# Refining a minibinder against a Marinicaulis aureus protein

The target is the glutathione S-transferase C-terminal domain-containing protein from Marinicaulis aureus.

Target sequence: MNAVRQPAESNKWLGALRWVRPLAEDAEITADLCFCSATLHPLVTRIRMPQFFAGPENASAVKKMGCDAMREYFQLVEDRLADRPWWYGETWSAMDAYLYWVFWRVEGAEFPVNDYPRFRDHARRMEERPSVQRAMEREDRMTAQLEAEGLAFTPPSVST

Starting binder sequence: DDDDDERRRELREILREDSEGIRFIAVILVDDGSMSPREAIRILPPLYFLAMLNVLFAFRRRNR

Folding the sequences together gives this model.
């Protein structure tokens, strides 16, 4: 049978279709995950911890600039979700997990997520997954343990 | 001195927050059965590296 001459496409994609796909599509998801990692993730850090990038007296300006930049990317996600429940269509993937983490962390930093109802609905769909619920409970337990040990960091409040 | 100690503490907190993001994503995908541990080793280190480089570059700029 010649159907498996490309084993990466035929043998491992069934269990990995949500985040790893045939070679040409592998380049697409790789680029999209790099966009999350290289562009969105650093903006999350600026929005959540602005005082570390310009000191406390300039933290509001850093957060505002980070939020302004993030609005363009939230709109990009909003537009992508106009006719589909997940970034790649009817099946969720690693891209949706990363996008959820981005959404969740900036929501907790007072980013105006309600301006983006489709991305918000996407986040609520992710939160219905037991794997996401368990991951969030794990983060809550780690935070509680750090607080009990006096090691938790709480960023100062910052106005936008 | 005290300023150097404060900057080292800030760096540790940034690194902790950013590595938690990559771990959070890995935990979801492995728990859901969508990623094997072998695939996690292939995919996660490059993503962590990119996130850390961008954050560390911005952190160093403030020190100027």
């Amino acid at each position: 049978m010649n159907a498996v001459r490309q084993p990466a496409e035929s043998n491992k994609w069934l269990g990995a279709l949500r985040w790893v796909r045939p070679l040409a599509e592998d380049a697409e998801i790789t680029a999209d995950l790099c966009f999350c990692s290289a562009t969105l993730h650093p903006l999350v850090t600026r929005i959540r911890m602005p005082q570390f990038f310009a000191g406390p007296e300039n933290a509001s300006a850093v957060k505002k600039m980070g939020c302004d930049a993030m609005r363009e990317y939230f709109q990009l996600v909003e537009d992508r979700l106009a006719d589909r429940p997940w970034w790649y269509g009817e099946t969720w993937s690693a891209m949706d997990a990363y996008l959820y983490w981005v959404f969740w962390r900036v929501e907790g930093a007072e980013f105006p997520v309600n301006d983006y109802p489709r991305f918000r609905d996407h986040a609520r769909r992710m939160e219905e997954r037991p794997s996401v619920q368990r991951a969030m409970e794990r983060e809550d337990r780690m935070t509680a343990q750090l607080e009990a040990e006096g090691l938790a960091f709480t960023p100062p409040s910052v106005s936008t | 001195d005290d300023d150097d100690d404060e900057r080292r503490r800030e760096l540790r907190e940034i690194l902790r927050e950013d590595s938690e993001g990559i771990r959070f994503i890995a935990v979801i995908l492995v728990d859901d059965g969508s990623m094997s541990p072998r695939e996690a080793i292939r995919i996660l280190p490059p993503l962590y590296f990119l996130a850390m480089l961008n954050v560390l570059f911005a952190f160093r700029r403030r020190n100027r």

Every structure and binding outcome described here is a computational prediction, not a measurement.

## 1. F59→I

Does the binder swap F59→I bring stronger binding than the template, the best design so far? No; predicted binding about matches, so the starting design stays. In the binder's second helix, F59 only grazes target F52 and F53. Isoleucine settles against F53, but binder V55 loses that ring, and binder D18 and R62 give up hydrogen bonds, perhaps offsetting the gain.

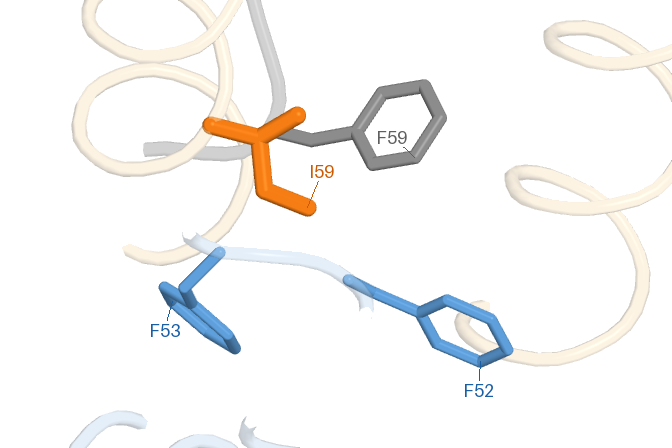
F59→I beside target F52 and F53, with the old side chain gray, the new one orange and target residues blue. The close-ups each come from a single predicted structure, whose polar contacts are dashed; the text goes by what most predictions agree on, which may be fewer bonds.

## 2. L50→F

Would ordering L50→F give you a better binder? No, a worse one is predicted, and the swap is dropped. Both side chains touch target C34 from the second helix, but binder E13, V27 and V55 lose contacts, while L47 gains target Y98. The bulkier ring may disturb how the helices sit.

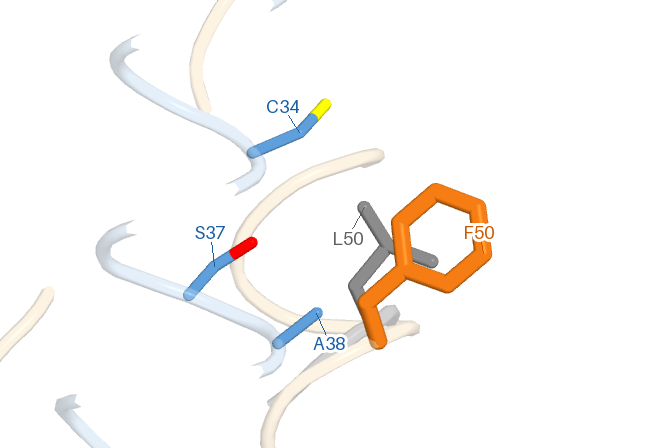
L50→F beside target C34, S37 and A38.

## 3. L50→I

Is the interaction likely to be reinforced by L50→I? No, it is predicted to stay much as it is, and the template keeps leucine. Isoleucine trades target C34 for nearby S37 and A38. A hydrophobic side chain of the same size seems to serve equally well despite its different branching.

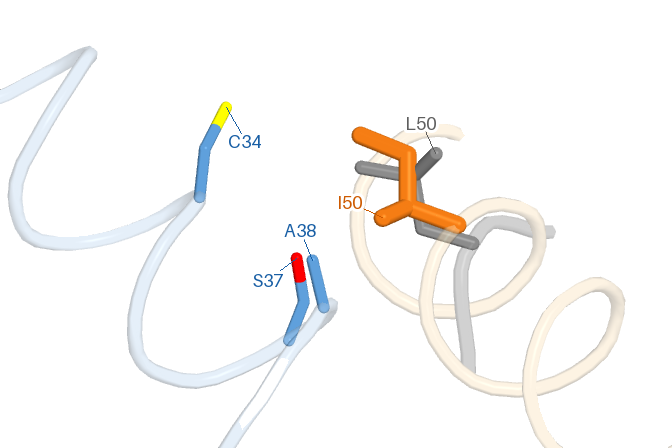
L50→I near target C34, S37 and A38.

## 4. D32→E

Would D32→E strengthen the binder's grip? Yes, it strengthens predicted binding, and this variant becomes the template. At the end of the first helix, D32 rests against target W92 and forms a salt bridge with target R129. Glutamate keeps both and adds a hydrogen bond to target S131. Its extra methylene plausibly supplies the reach without sacrificing the charge, although the binder also shifts, so the gain may not be purely local.

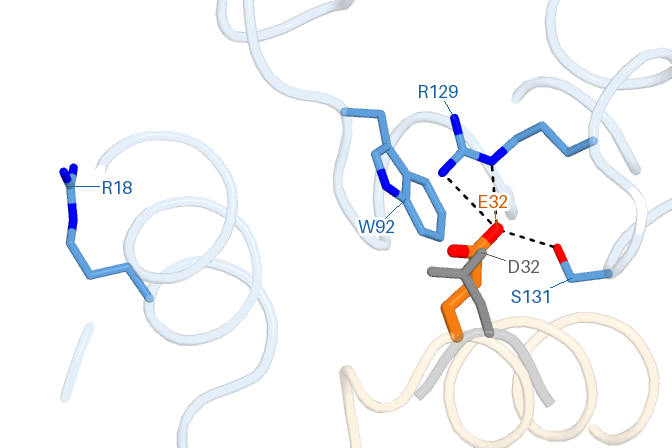
D32→E among target R18, W92, R129 and S131.

## 5. L47→Y

Does L47→Y make binding stronger than the template's? No; computed binding is about level, so leucine stays. L47, in the second helix, lies against target L33, C34 and S37. Tyrosine holds the first two and exchanges S37 for target W19. The binder repositions, gaining some contacts along its first helix and losing others, with no evident net benefit.

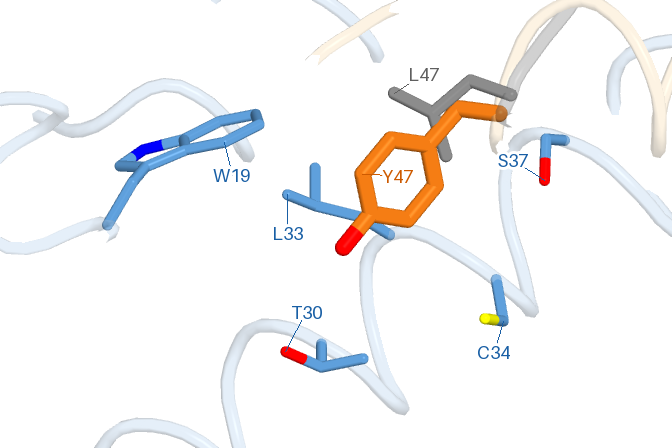
L47→Y with target W19, T30, L33, C34 and S37.

## 6. I14→L

Would you get a better binder by ordering I14→L? No, the variant is predicted to be worse and is set aside. From the first helix, I14 nestles among target T45, M49 and F52. Leucine loses T45, and binder L11, I22 and L50 also shed contacts. Since the two side chains are isomers, this patch appears sensitive to shape as well as hydrophobicity.

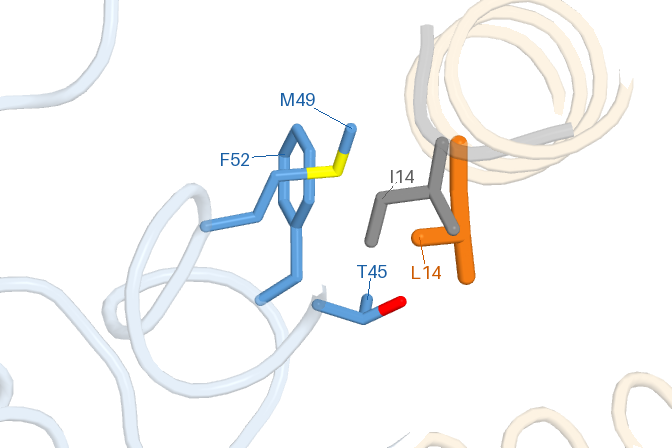
I14→L beside target T45, M49 and F52.

## 7. R7→H

Is R7→H likely to reinforce the interaction? No, the prediction leaves it about the same, and arginine remains. Early in the first helix, R7 donates a hydrogen bond to the backbone of target F52, whereas the shorter histidine finds no lasting partner. That bond may matter little, or the new links from binder E20 to target W101 and R105 may compensate.

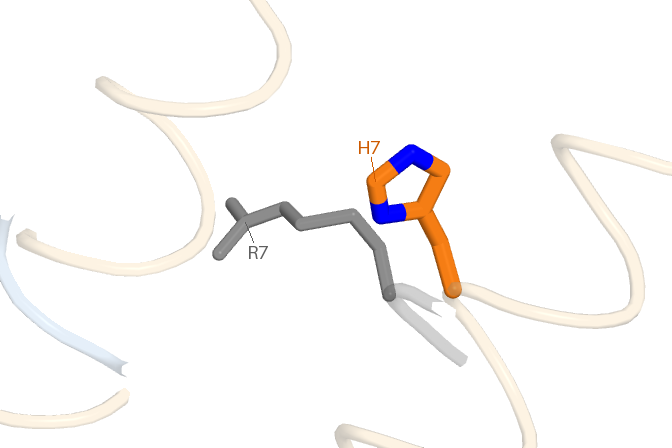
R7→H, with the old binder laid onto the new pose and no target residue close enough to draw.

## 8. L50→K

Would L50→K tighten the binder's hold? No, it weakens the modelled grip, so the template stands. Leucine now covers target C34, S37 and A38, while lysine lies along S37, H41 and P42. The binder moves, its I14 leaving target M49 and its D18 losing a hydrogen bond to target H41. A charged tip probably suits this largely uncharged patch poorly.

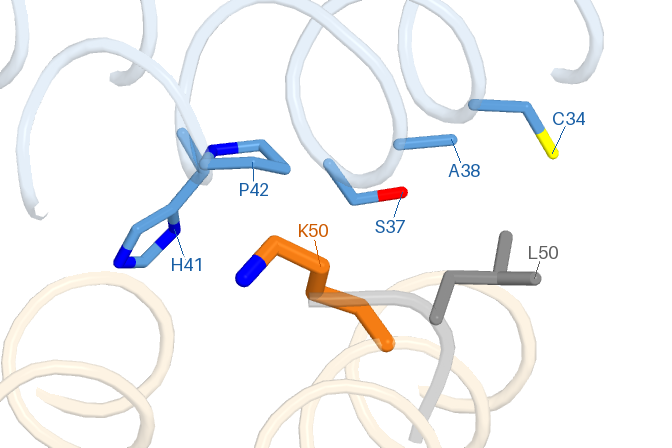
L50→K among target C34, S37, A38, H41 and P42.

## 9. E20→R

Does E20→R bring stronger binding than the template offers? Yes, stronger binding is predicted, and the swap joins D32→E in the template. E20, midway along the first helix, holds its negative charge close to that of target E139. Arginine turns this likely repulsion into a salt bridge. It also hydrogen-bonds to the E139 backbone and to target T143, and leans on target M142, as the binder shifts position. Complementary charge and added hydrogen bonds probably both contribute.

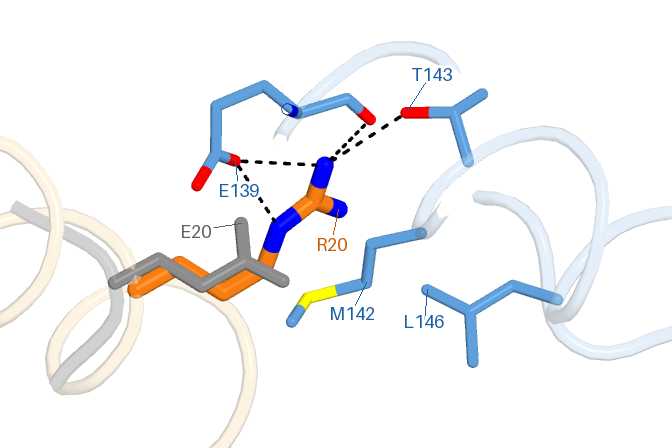
E20→R beside target E139, M142, T143 and L146.

## 10. V55→I

Would ordering V55→I improve on the binder you have now? No, expect an equivalent binder; valine stays. Either side chain reaches from the second helix to target P42, T45 and F53. The added carbon finds no new partner, which may be why it makes little difference.

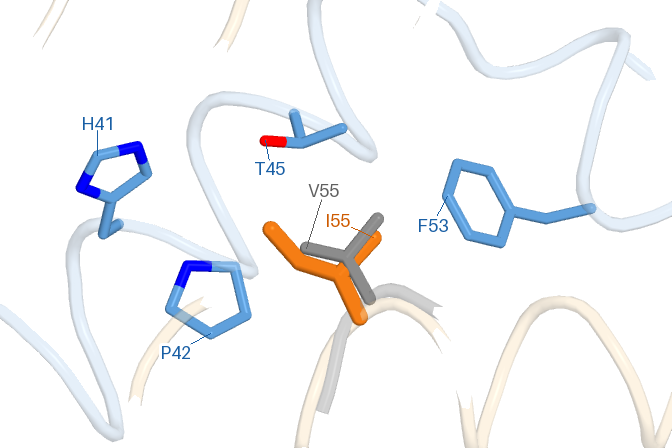
V55→I with target H41, P42, T45 and F53.

## 11. A58→Q

Is the interaction likely to gain from A58→Q? No, it is computed to be roughly unchanged, and the swap is not kept. Late in the second helix, alanine touches target F53. Glutamine preserves this and adds a hydrogen bond to target R46. Polar groups must give up water to pair with each other, which may cancel the benefit.

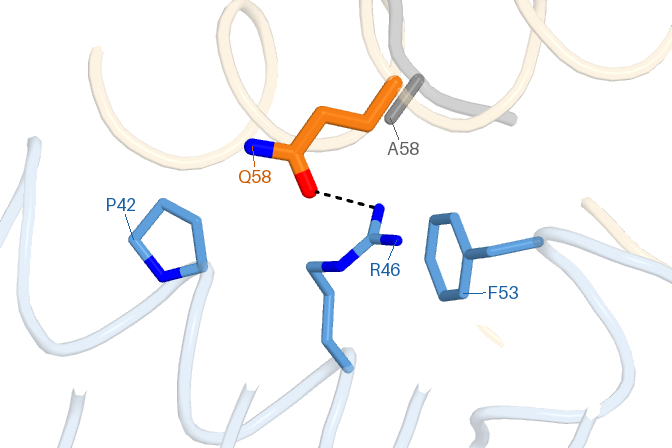
A58→Q near target P42, R46 and F53.

## 12. L50→I

Would L50→I strengthen the grip now that the template carries E32 and R20? No, predicted binding stays roughly where it was, and leucine is again retained. Leucine meets target C34 and A38, while isoleucine meets S37 and A38, and binder R62 picks up target F52. The two isomers appear interchangeable here in both backgrounds.

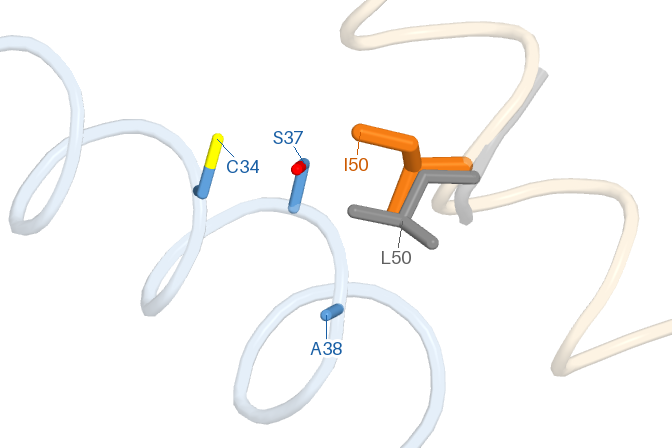
L50→I alongside target C34, S37 and A38.

## 13. F59→Y

Does F59→Y produce stronger binding? No; modelled binding is on a par with the template, which keeps phenylalanine. In this background either ring sits against target F52 and F53, and tyrosine's hydroxyl adds no hydrogen bond to the target. Elsewhere, binder D18 gains contact with target H41, while binder R62 lets go of target Q51 and A54.

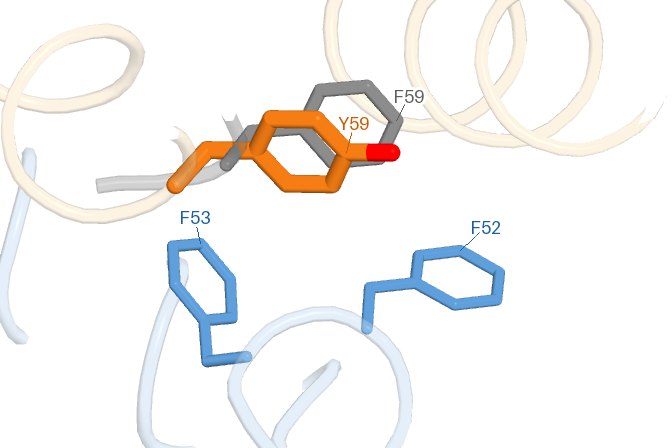
F59→Y beside target F52 and F53.

## 14. R20→W

Would ordering R20→W get you a better binder? No, a far worse one is predicted, so arginine stays. Tryptophan still touches target E139 and M142, but the salt bridge disappears, along with the hydrogen bonds to the E139 backbone and target T143. Binder I25 also loses target W101. This suggests that arginine's value lies in its charge and polar bonds, which bulk cannot replace.

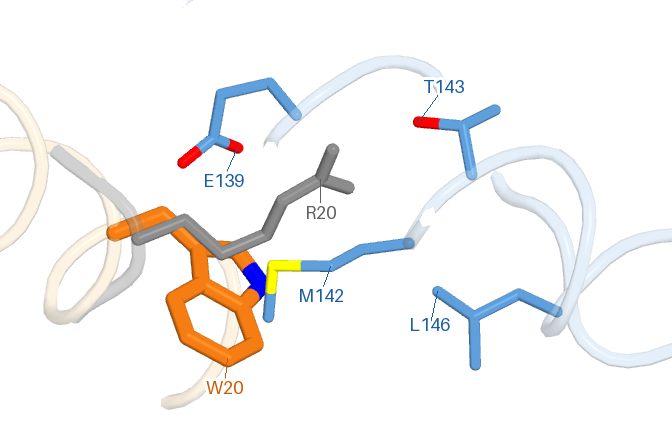
R20→W with target E139, M142, T143 and L146.

## 15. V27→W

Is V27→W likely to reinforce the interaction? No, it is predicted to remain about the same, and valine is kept. V27, in the first helix, contacts target A135 and R138, whereas tryptophan retains only R138. A broad ring against arginine may make up for the lost alanine contact.

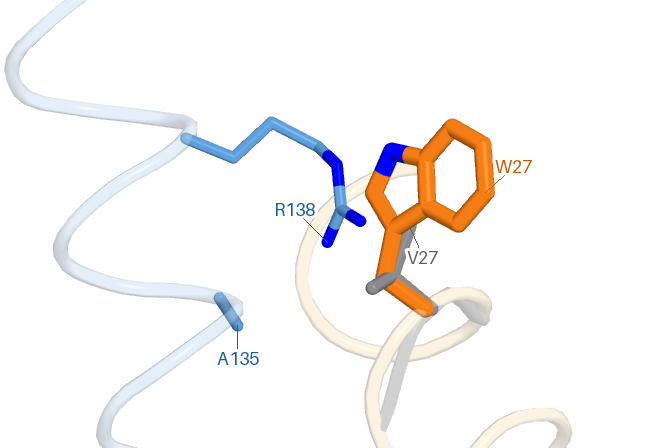
V27→W near target A135 and R138.

## 16. I43→T

Would I43→T give the binder a firmer grip? No, computed binding hardly moves, and the template is unchanged. Binder I43 touches target W19 in the starting design, but by now neither it nor threonine keeps a consistent contact. That probably explains why a more polar residue is tolerated at this second-helix position.

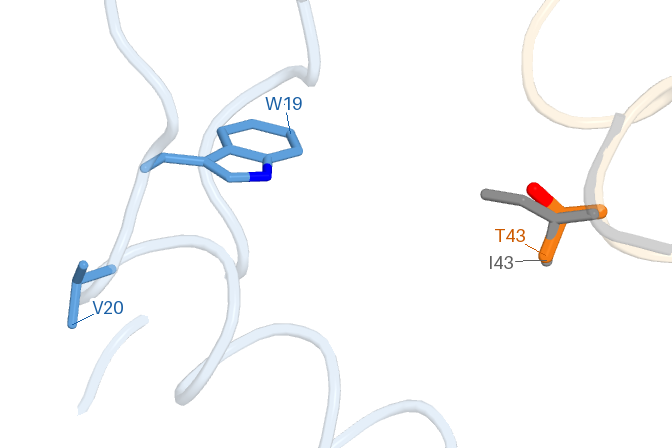
I43→T with target W19 and V20.

## What this target wants from a binder

The best design overall is the variant from step 9, carrying D32→E and E20→R. It is predicted to bind far better than the starting design, with moderate confidence in the modelled interface.

Final binder sequence: DDDDDERRRELREILREDSRGIRFIAVILVDEGSMSPREAIRILPPLYFLAMLNVLFAFRRRNR

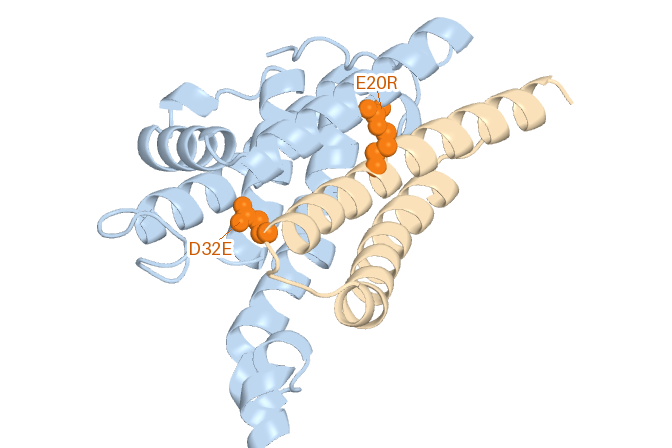
The whole final complex, with the target pale blue, the binder pale orange and the side chains from E20→R and D32→E as orange spheres.

The predictions favor long, charged side chains that complement the target at two first-helix positions. Arginine at binder position 20 pairs with target E139 and reaches T143, while glutamate at 32 pairs with target R129 and reaches S131.

Between them, binder I22, F24, I25, I28 and L29 cover a largely aromatic target surface that includes W92, Y98, Y100, W101 and W104. Binder E17 forms salt bridges with target R48 and R105, and binder D31 with target R134. None of these positions is varied, so their importance is inferred from contacts alone.

At binder position 14, facing target M49 and F52, the predictions prefer isoleucine to leucine. At 50, near target C34 and A38, they favor a medium-sized aliphatic residue, either leucine or isoleucine. Binder positions 7, 27, 43, 47, 55, 58 and 59 tolerate the swaps tried without clear benefit. For predicted binding, the choices to avoid are glutamate or tryptophan at 20, leucine at 14, and phenylalanine or lysine at 50.